A nanobody against a cyclic diguanosine monophosphate-binding protein

The target is a cyclic diguanosine monophosphate-binding protein from Gammaproteobacteria. Its site combines a leucine-rich helical surface with a strand and neighbouring loops, with charged residues scattered among the hydrophobic ones.

Target sequence: MSPTTSSDRRRFQRISFDAEVTIQQSNRSWISQLLDISFRGALVHEPADWDKADANSPFELRVNLGAEHLISFSGHLRHTEKGHLGFSCEHMDLDSASTLRRLVELNLGSSALLERELAALIETV

Starting nanobody: QVQLVESGGGLVQAGGSLRLACIASGRTFSINIVAWFRQAPGKEREFVAAIGWGSGSTYYGESVKGRFTISRDNAKNTVYLQMNRLKPEDTAVYFCAALEVFLRPSGSLSPKVFWGQGTQVTVSS

This is the structural model for those sequences.
């Protein structure tokens, strides 16, 4: 079965997902929501009960994608500003890495305009 | 971070072939896409080809389809661009780019780009 010609963009749909995040450090945890994620790390909302965490110690983040799919990684808090927390990704297991790669590529592959997205790098960089 | 080194450029007669290599080092697990761009004298940076770092899916600019082949060797963290049936119009500096992609829960993508230094390809008539 092949897609019909160049009309793929007319049926383009991004793959969205739920994005609750659990942030853990030692015996403490917080619930937040994802703003964005990459292999470099994640940006999340600051939880309402966010204490002054030990910024020099690592955190574990678990991003719940729904339907029992999960991305987990460890890293450090790198910035806080305007109610957002930025965490580095320093370690991610193979299953989580595979999941993130698949989500990124599905969202690239579902774009009928992939060449335009790549060409936009010429204008923005 | 991610560092890229290109090689394989040079002078070649029209109709000839060259193989470019882009070797990635550093935090390479963070890469989503590797792409080749080129810029000829007169300043139009142009998308040439791209490959998914994990999937191996390939994408080509219209001007090179059927003549250029992008491939990867993940064991060597290397992406190749095989350029066949070269024309004087292919004369340019060829740049390798690694894209790290930020994914939002909506499915929106934002790239961060790391560029190599470029390698000159000159095709004489």
């Amino acid at each position: 079965m092949s897609p019909t010609t160049s009309s793929d963009r007319r049926r383009f749909q991004r793959i969205s997902f739920d994005a609750e995040v659990t942030i853990q450090q030692s015996n403490r945890s917080w619930i937040s929501q994802l703003l964005d994620i990459s292999f470099r790390g994640a940006l999340v909302h600051e939880p309402a009960d966010w204490d002054k965490a030990d910024a020099n110690s690592p955190f574990e983040l678990r991003v719940n994608l729904g339907a029992e799919h999960l991305i987990s990684f460890s890293g450090h808090l790198r910035h806080t500003e305007k109610g957002h927390l930025g965490f580095s990704c320093e370690h991610m297991d193979l299953d989580s890495a595979s999941t993130l790669r698949r989500l990124v590529e599905l969202n690239l592959g579902s774009s009928a305009l992939l060449e335009r997205e790549l060409a936009a790098l010429i204008e923005t960089v | 971070q991610v560092q890229l080194v290109e090689s394989g450029g040079g002078l070649v007669q029209a109709g000839g072939s060259l193989r470019l290599a882009c070797i990635a080092s550093g935090r390479t697990f963070s890469i989503n896409i590797v792409a080749w761009f080129r810029q000829a004298p007169g300043k139009e940076r142009e998308f040439v080809a791209a490959i998914g770092w994990g999937s191996g899916s390939t994408y080509y600019g219209e001007s090179v389809k059927g003549r250029f082949t992008i491939s990867r060797d993940n064991a060597k963290n290397t992406v190749y661009l095989q350029m066949n049936r070269l024309k004087p119009e292919d004369t340019a500096v060829y740049f390798c780019a690694a894209l790290e992609v930020f994914l939002r829960p909506s499915g929106s993508l934002s790239p961060k780009v790391f560029w190599g230094q470029g390698t000159q390809v000159t095709v004489s008539s």

Residues are numbered sequentially along each chain, not by an antibody scheme. At the start, the binder's CDR1 loop meets target Phe39 and Arg101, and CDR2 meets target Glu105 and Leu114. CDR3 runs along the strand at target Ile37 and reaches the helical surface. Every structure and effect described here is a computed prediction, and none rests on a measurement.

What happens when the starting design, our first baseline, takes S55N and Y59I in CDR2? Predicted binding is far weaker. In the baseline, binder Ser55 hydrogen-bonds to target Glu105 through both backbone and side chain, and binder Tyr59 rests against target Leu114. The variant cannot be placed reliably, so we cannot tell which edit does the damage.

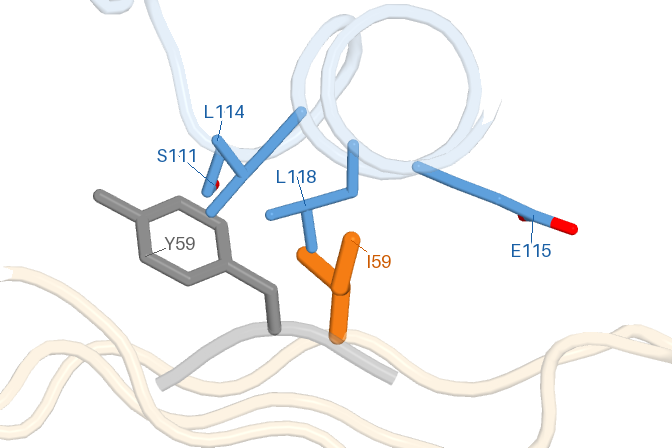
Y59I near target Ser111, Leu114, Glu115 and Leu118, with the old side chain gray, the new one orange and target residues blue. Here and below, any dashes link polar atoms that lie close in one sampled model; the text counts only contacts that most of the models share.

How about S30R in CDR1 with L103Y in CDR3? This is a much poorer predicted binder, with no dependable pose. Binder Ser30 only grazes the target, whereas binder Leu103 nestles against target Phe17, Leu103 and Val104 and pairs its backbone with target Ile37. A larger, more polar tyrosine may not fit there, though the arginine could contribute.

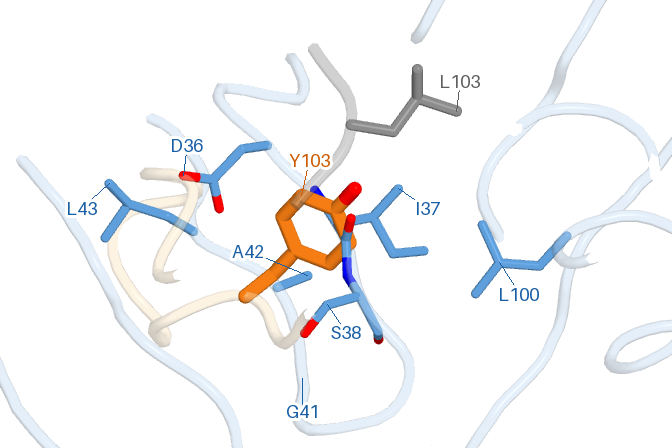
L103Y laid onto the baseline pose, near target Asp36, Ile37, Ser38 and Leu100.

What do N32Y in CDR1 and R104N in CDR3 do? The modelled interaction gets much weaker. Binder Asn32 lies against target Phe39 and Val104, but tyrosine merely brushes target Arg40, and binder Arg27 and Phe29 lose their holds on target Phe39. Position 104 makes little contact either way, so a rearranged CDR1 seems the likelier cause.

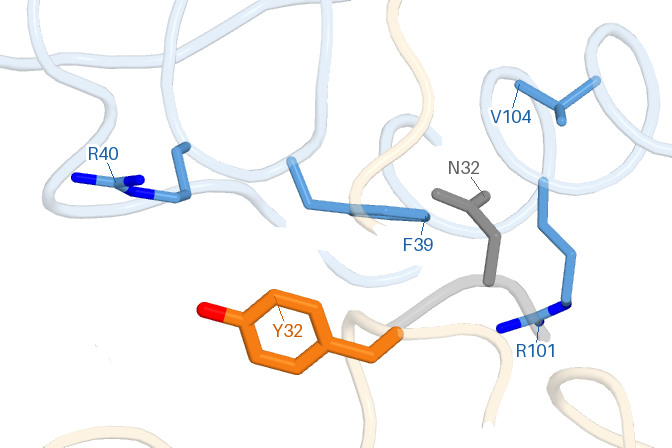
N32Y with target Phe39, Arg40, Arg101 and Val104.

Does the single CDR3 edit E100N matter? It is predicted to be very harmful. Binder Glu100 forms a salt bridge with target Arg40, which neutral asparagine cannot reproduce. The variant's placement is uncertain, but losing that charge pair is the natural explanation.

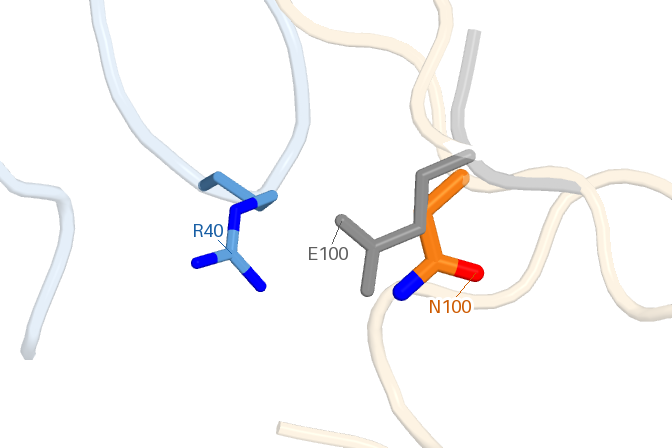
E100N laid onto the baseline pose, beside target Arg40.

What follows from F102I and K112L, both in CDR3? Predicted affinity is higher, and the pair joins the baseline. Binder Ile102 keeps the phenylalanine's contact with target Asp36. Binder Lys112 holds a positive charge close to target Arg40, while leucine makes no steady contact here. Relief of that repulsion is a plausible reason, although the trial does not separate the edits.

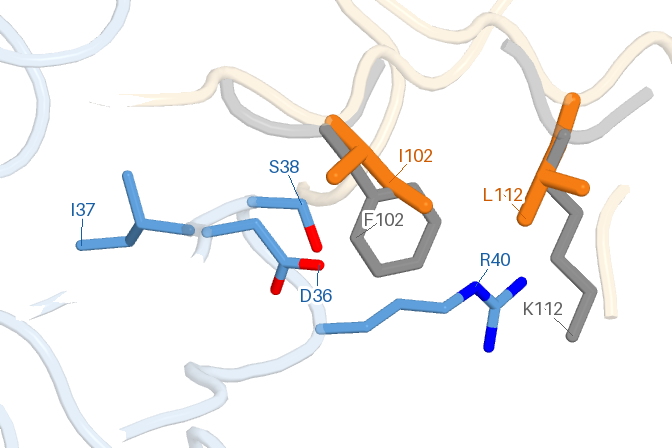
F102I and K112L with target Asp36, Ile37, Ser38 and Arg40.

How does the design respond to G52L in CDR2 and P105T in CDR3? The modelled interaction gets stronger, and both edits are carried forward. Where binder Gly52 hardly reaches target Glu105, leucine packs against it and target Leu114. Binder Thr105 keeps the backbone hydrogen bond to target Phe17 and adds one to target Leu35, perhaps because threonine has the backbone NH that proline lacks. Either edit, or both, may supply the gain.

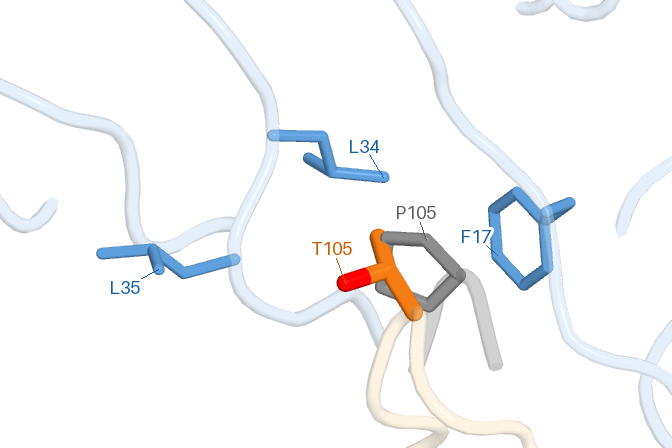
P105T with target Phe17, Leu34 and Leu35.

What would you expect of I31E in CDR1 and L109I in CDR3? Predicted affinity is far lower. Binder residue 31 trades its backbone hydrogen bond to target Arg101 for packing against target Phe39, and binder Phe29 loses its bond to that arginine too. Binder Ile109 still touches target Asn107 but no longer Leu108. Both losses could matter.

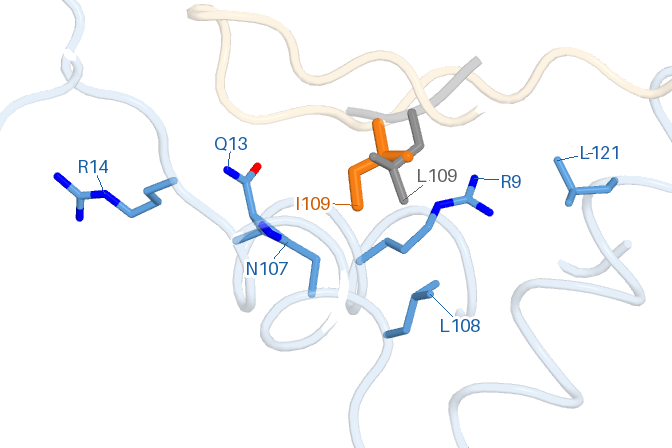
L109I with target Arg14, Asn107, Leu108 and Leu121.

Where do the neighbouring CDR3 edits L103I and R104S lead? They are predicted to be harmless but bring no gain, so the baseline stands. Binder Ile103 keeps the leucine's hydrophobic partners and its backbone bond to target Ile37, as suits a side chain of similar size. Binder Ser104 gives up the arginine's packing against target Asp36 at no evident cost.

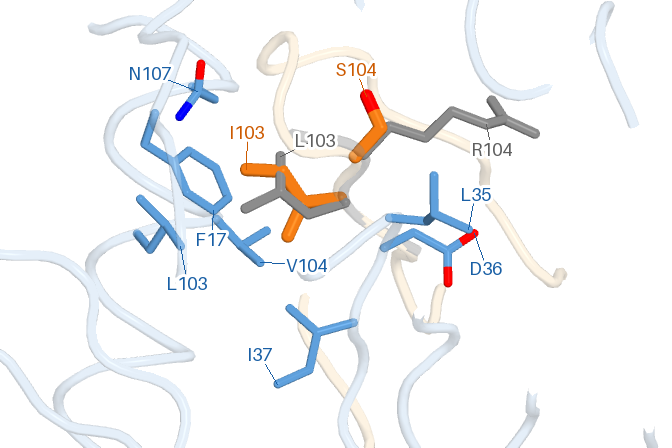
L103I and R104S with target Phe17, Asp36, Ile37, Leu103 and Val104.

And L52V in CDR2 with I102K in CDR3? Predicted binding is much weaker, and no trustworthy pose emerges. Valine shortens the binder side chain that meets target Glu105 and Leu114, and lysine replaces one lying against target Asp36 and Ser38. A positive charge near aspartate sounds attractive, but any benefit fails to show in this pairing.

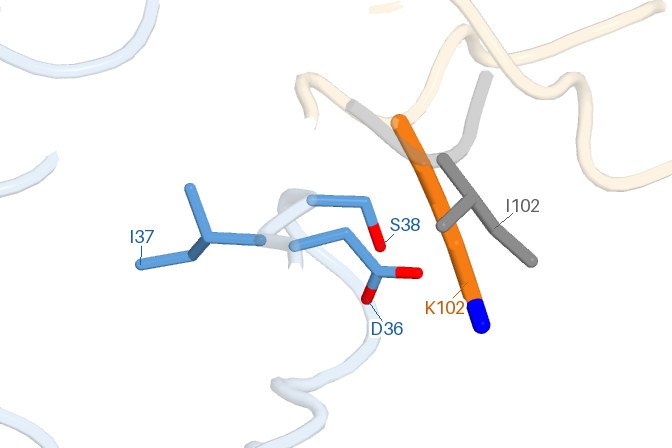
I102K with target Asp36, Ile37 and Ser38.

What if the edits are I33T in CDR1 and L112S in CDR3? The result is a far poorer predicted binder. Binder Ile33 contacts target Leu108 and Leu118, while the smaller, polar threonine scarcely reaches Leu108. Binder Thr105 also loses its backbone bond to target Phe17. Position 112 has little contact before or after, which points tentatively to lost hydrophobic packing at 33.

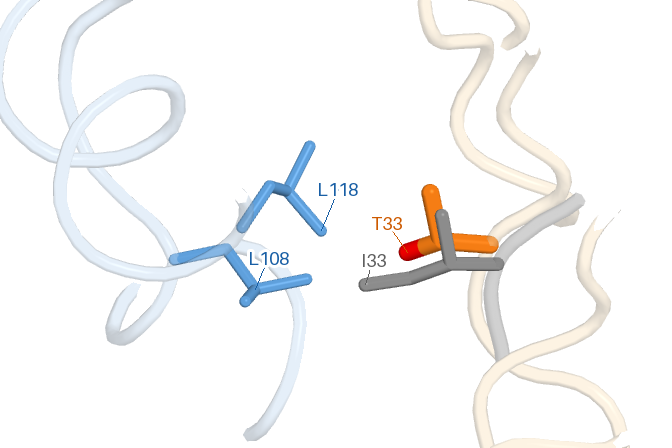
I33T with target Leu108 and Leu118.

How does I33W fare, paired with R104G in CDR3? Predicted affinity is much lower. Binder Trp33 keeps target Leu108 and Leu118 and adds Leu114, so its contacts do not explain the drop. Binder Gly104 loses the packing against target Asp36, but so does the tolerated serine. Tryptophan's bulk or glycine's flexibility might be responsible.

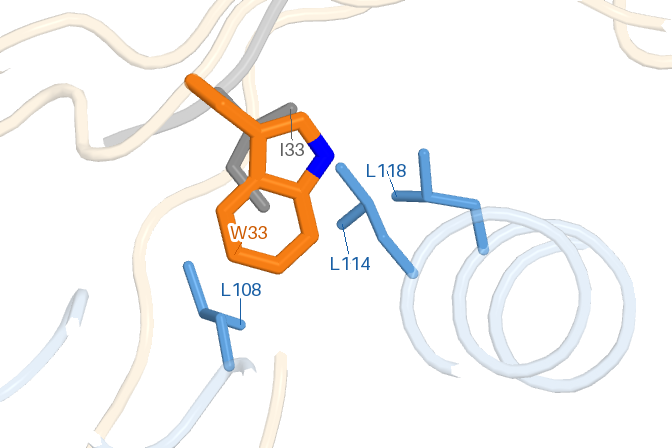
I33W with target Leu108, Leu114 and Leu118.

What does L109W do on its own in CDR3? It is predicted to be helpful, and it enters the baseline. Binder Leu109 touches target Asn107 and Leu108. Tryptophan leaves Asn107, keeps Leu108, extends to target Leu114 and Glu117, and hydrogen-bonds to that glutamate. A broad ring with an NH donor seems to suit this acid-edged hydrophobic patch, despite some packing lost elsewhere.

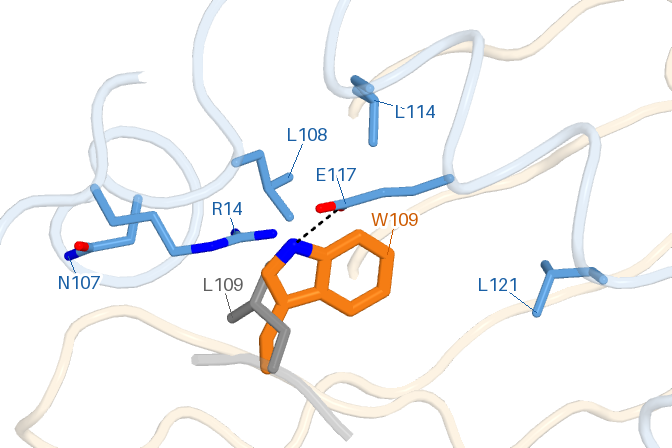
L109W with target Asn107, Leu108, Leu114 and Glu117.

Which way do I31L in CDR1 and G54Y in CDR2 move things? The modelled interaction gets weaker. Binder Tyr54 retains the glycine's backbone bond to target Glu105 and adds packing against it and target Arg101. Binder Leu31, however, loses the backbone bond to Arg101, a loss that may outweigh the added contact.

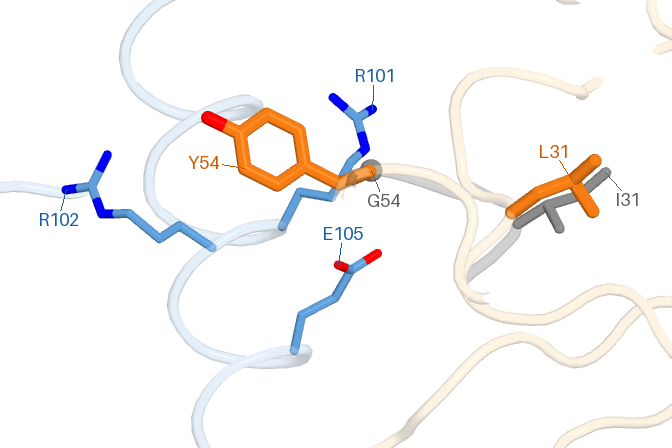
G54Y and I31L with target Arg101, Arg102 and Glu105.

What comes of Y59Q in CDR2 and S106N in CDR3? Predicted binding is essentially unchanged, and neither edit is kept. Binder Gln59 stays against target Ser111 and Leu114 but lets go of Glu115. Binder residue 106, previously in glancing contact, gains a backbone hydrogen bond to target Ser16. These effects may be small, or may cancel.

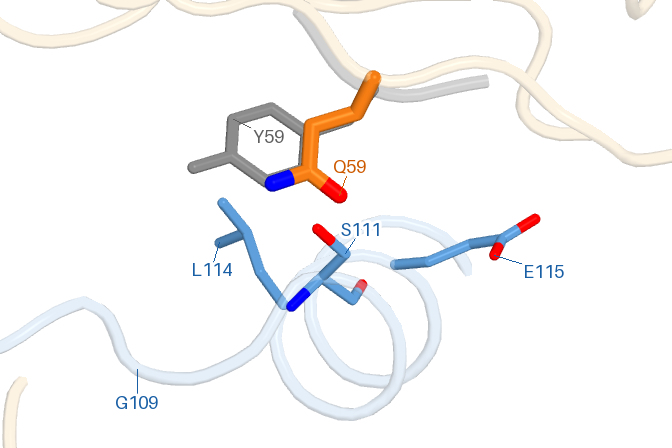
Y59Q with target Gly109, Ser111, Leu114 and Glu115.

What about L52V, this time with G107E in CDR3? The pair is predicted to be very harmful. Binder Val52 touches target Glu105 and Leu108, as leucine does in this baseline, and binder Glu107, like the glycine, only skims the target. Yet binder Leu103 and Thr105 lose their packing and backbone bond, respectively, with target Phe17. Replacing glycine may distort CDR3, though valine is not cleared.

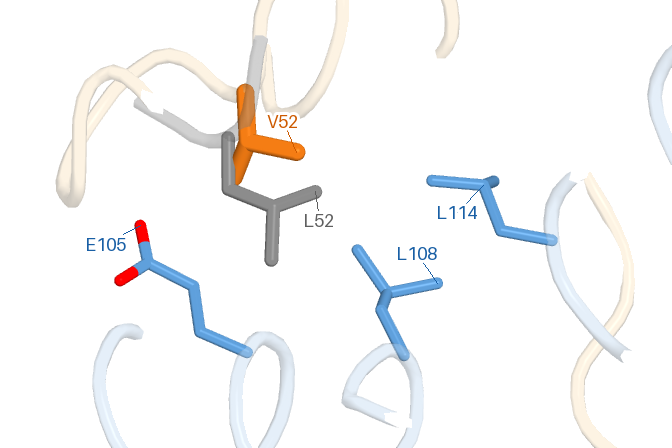
L52V with target Glu105, Leu108 and Leu114.

Do S30N in CDR1 and I102L in CDR3 make a difference? Predicted affinity stays about level, and the baseline is retained. Binder Asn30 lies against target Phe39 as serine does, and binder Leu102 keeps target Asp36 while adding Ile37. Both positions appear to accept a similar side chain.

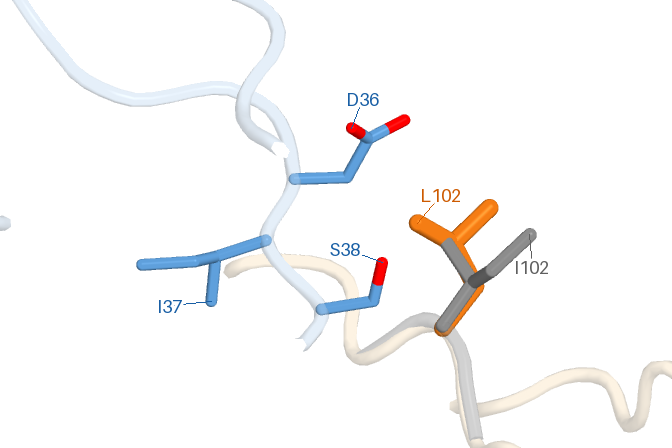
I102L with target Asp36, Ile37 and Ser38.

What is the effect of L52K alone in CDR2? The modelled interaction gets far weaker. Binder Lys52 preserves the packing against target Glu105 and Leu108 and even hydrogen-bonds to the Glu105 backbone, so the contacts offer no clear explanation. One possibility is the cost of partly burying a charge without a salt bridge.

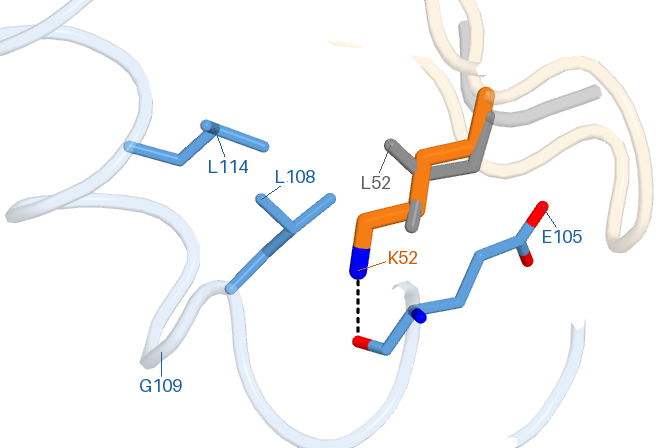
L52K with target Glu105, Leu108, Gly109 and Leu114.

How do N32F in CDR1 and L112R in CDR3 turn out? They make a much poorer predicted binder, whose position on the target is uncertain. Phenylalanine may crowd the spot that binder Asn32 fills against target Phe39 and Val104. Arginine restores a positive charge where binder Leu112 now touches target Arg40. Either could be at fault.

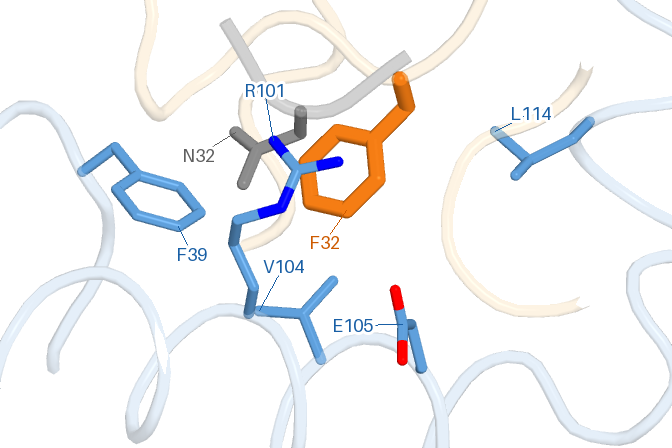
N32F with target Phe39, Arg101, Val104 and Glu105.

The best design overall carries G52L, F102I, P105T, L109W and K112L. Its predicted binding is far stronger than that of the start, and its interface is modelled with confidence.

Final nanobody: QVQLVESGGGLVQAGGSLRLACIASGRTFSINIVAWFRQAPGKEREFVAAILWGSGSTYYGESVKGRFTISRDNAKNTVYLQMNRLKPEDTAVYFCAALEVILRTSGSWSPLVFWGQGTQVTVSS

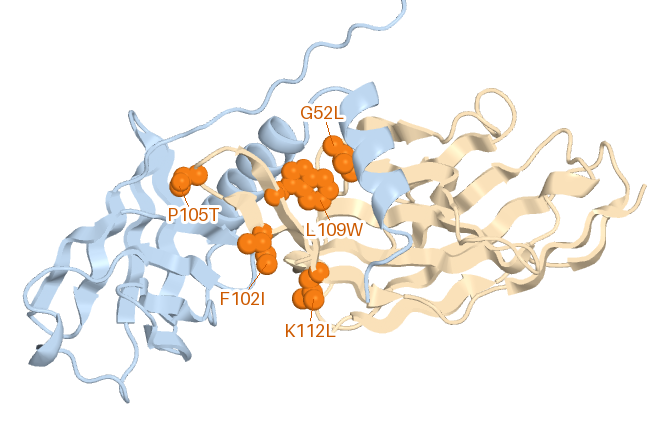
The whole final complex, with the target pale blue, the binder pale orange and side chains that differ from the start as orange spheres.

So what does this target want? In CDR3, the predictions favor glutamate at binder position 100, facing target Arg40, and tryptophan at 109, spanning target Leu108, Leu114 and Glu117. In CDR2 they favor leucine over lysine at 52, against target Glu105 and Leu108. Single edits support these choices.

Paired edits suggest the rest. The predictions favor leucine or isoleucine at binder positions 102 and 103 along the target strand, threonine at 105 with backbone bonds to target Phe17 and Leu35, and uncharged leucine at 112 beside target Arg40. In CDR1 they favor keeping Ile31 with its backbone bond to target Arg101, the compact Asn32 and the hydrophobic Ile33. They lean against aromatic rings at binder positions 32, 33 and 103, threonine at 33, valine at 52, glutamate at 107 and positive charge at 102 or 112. Added contacts alone do not ensure higher predicted affinity.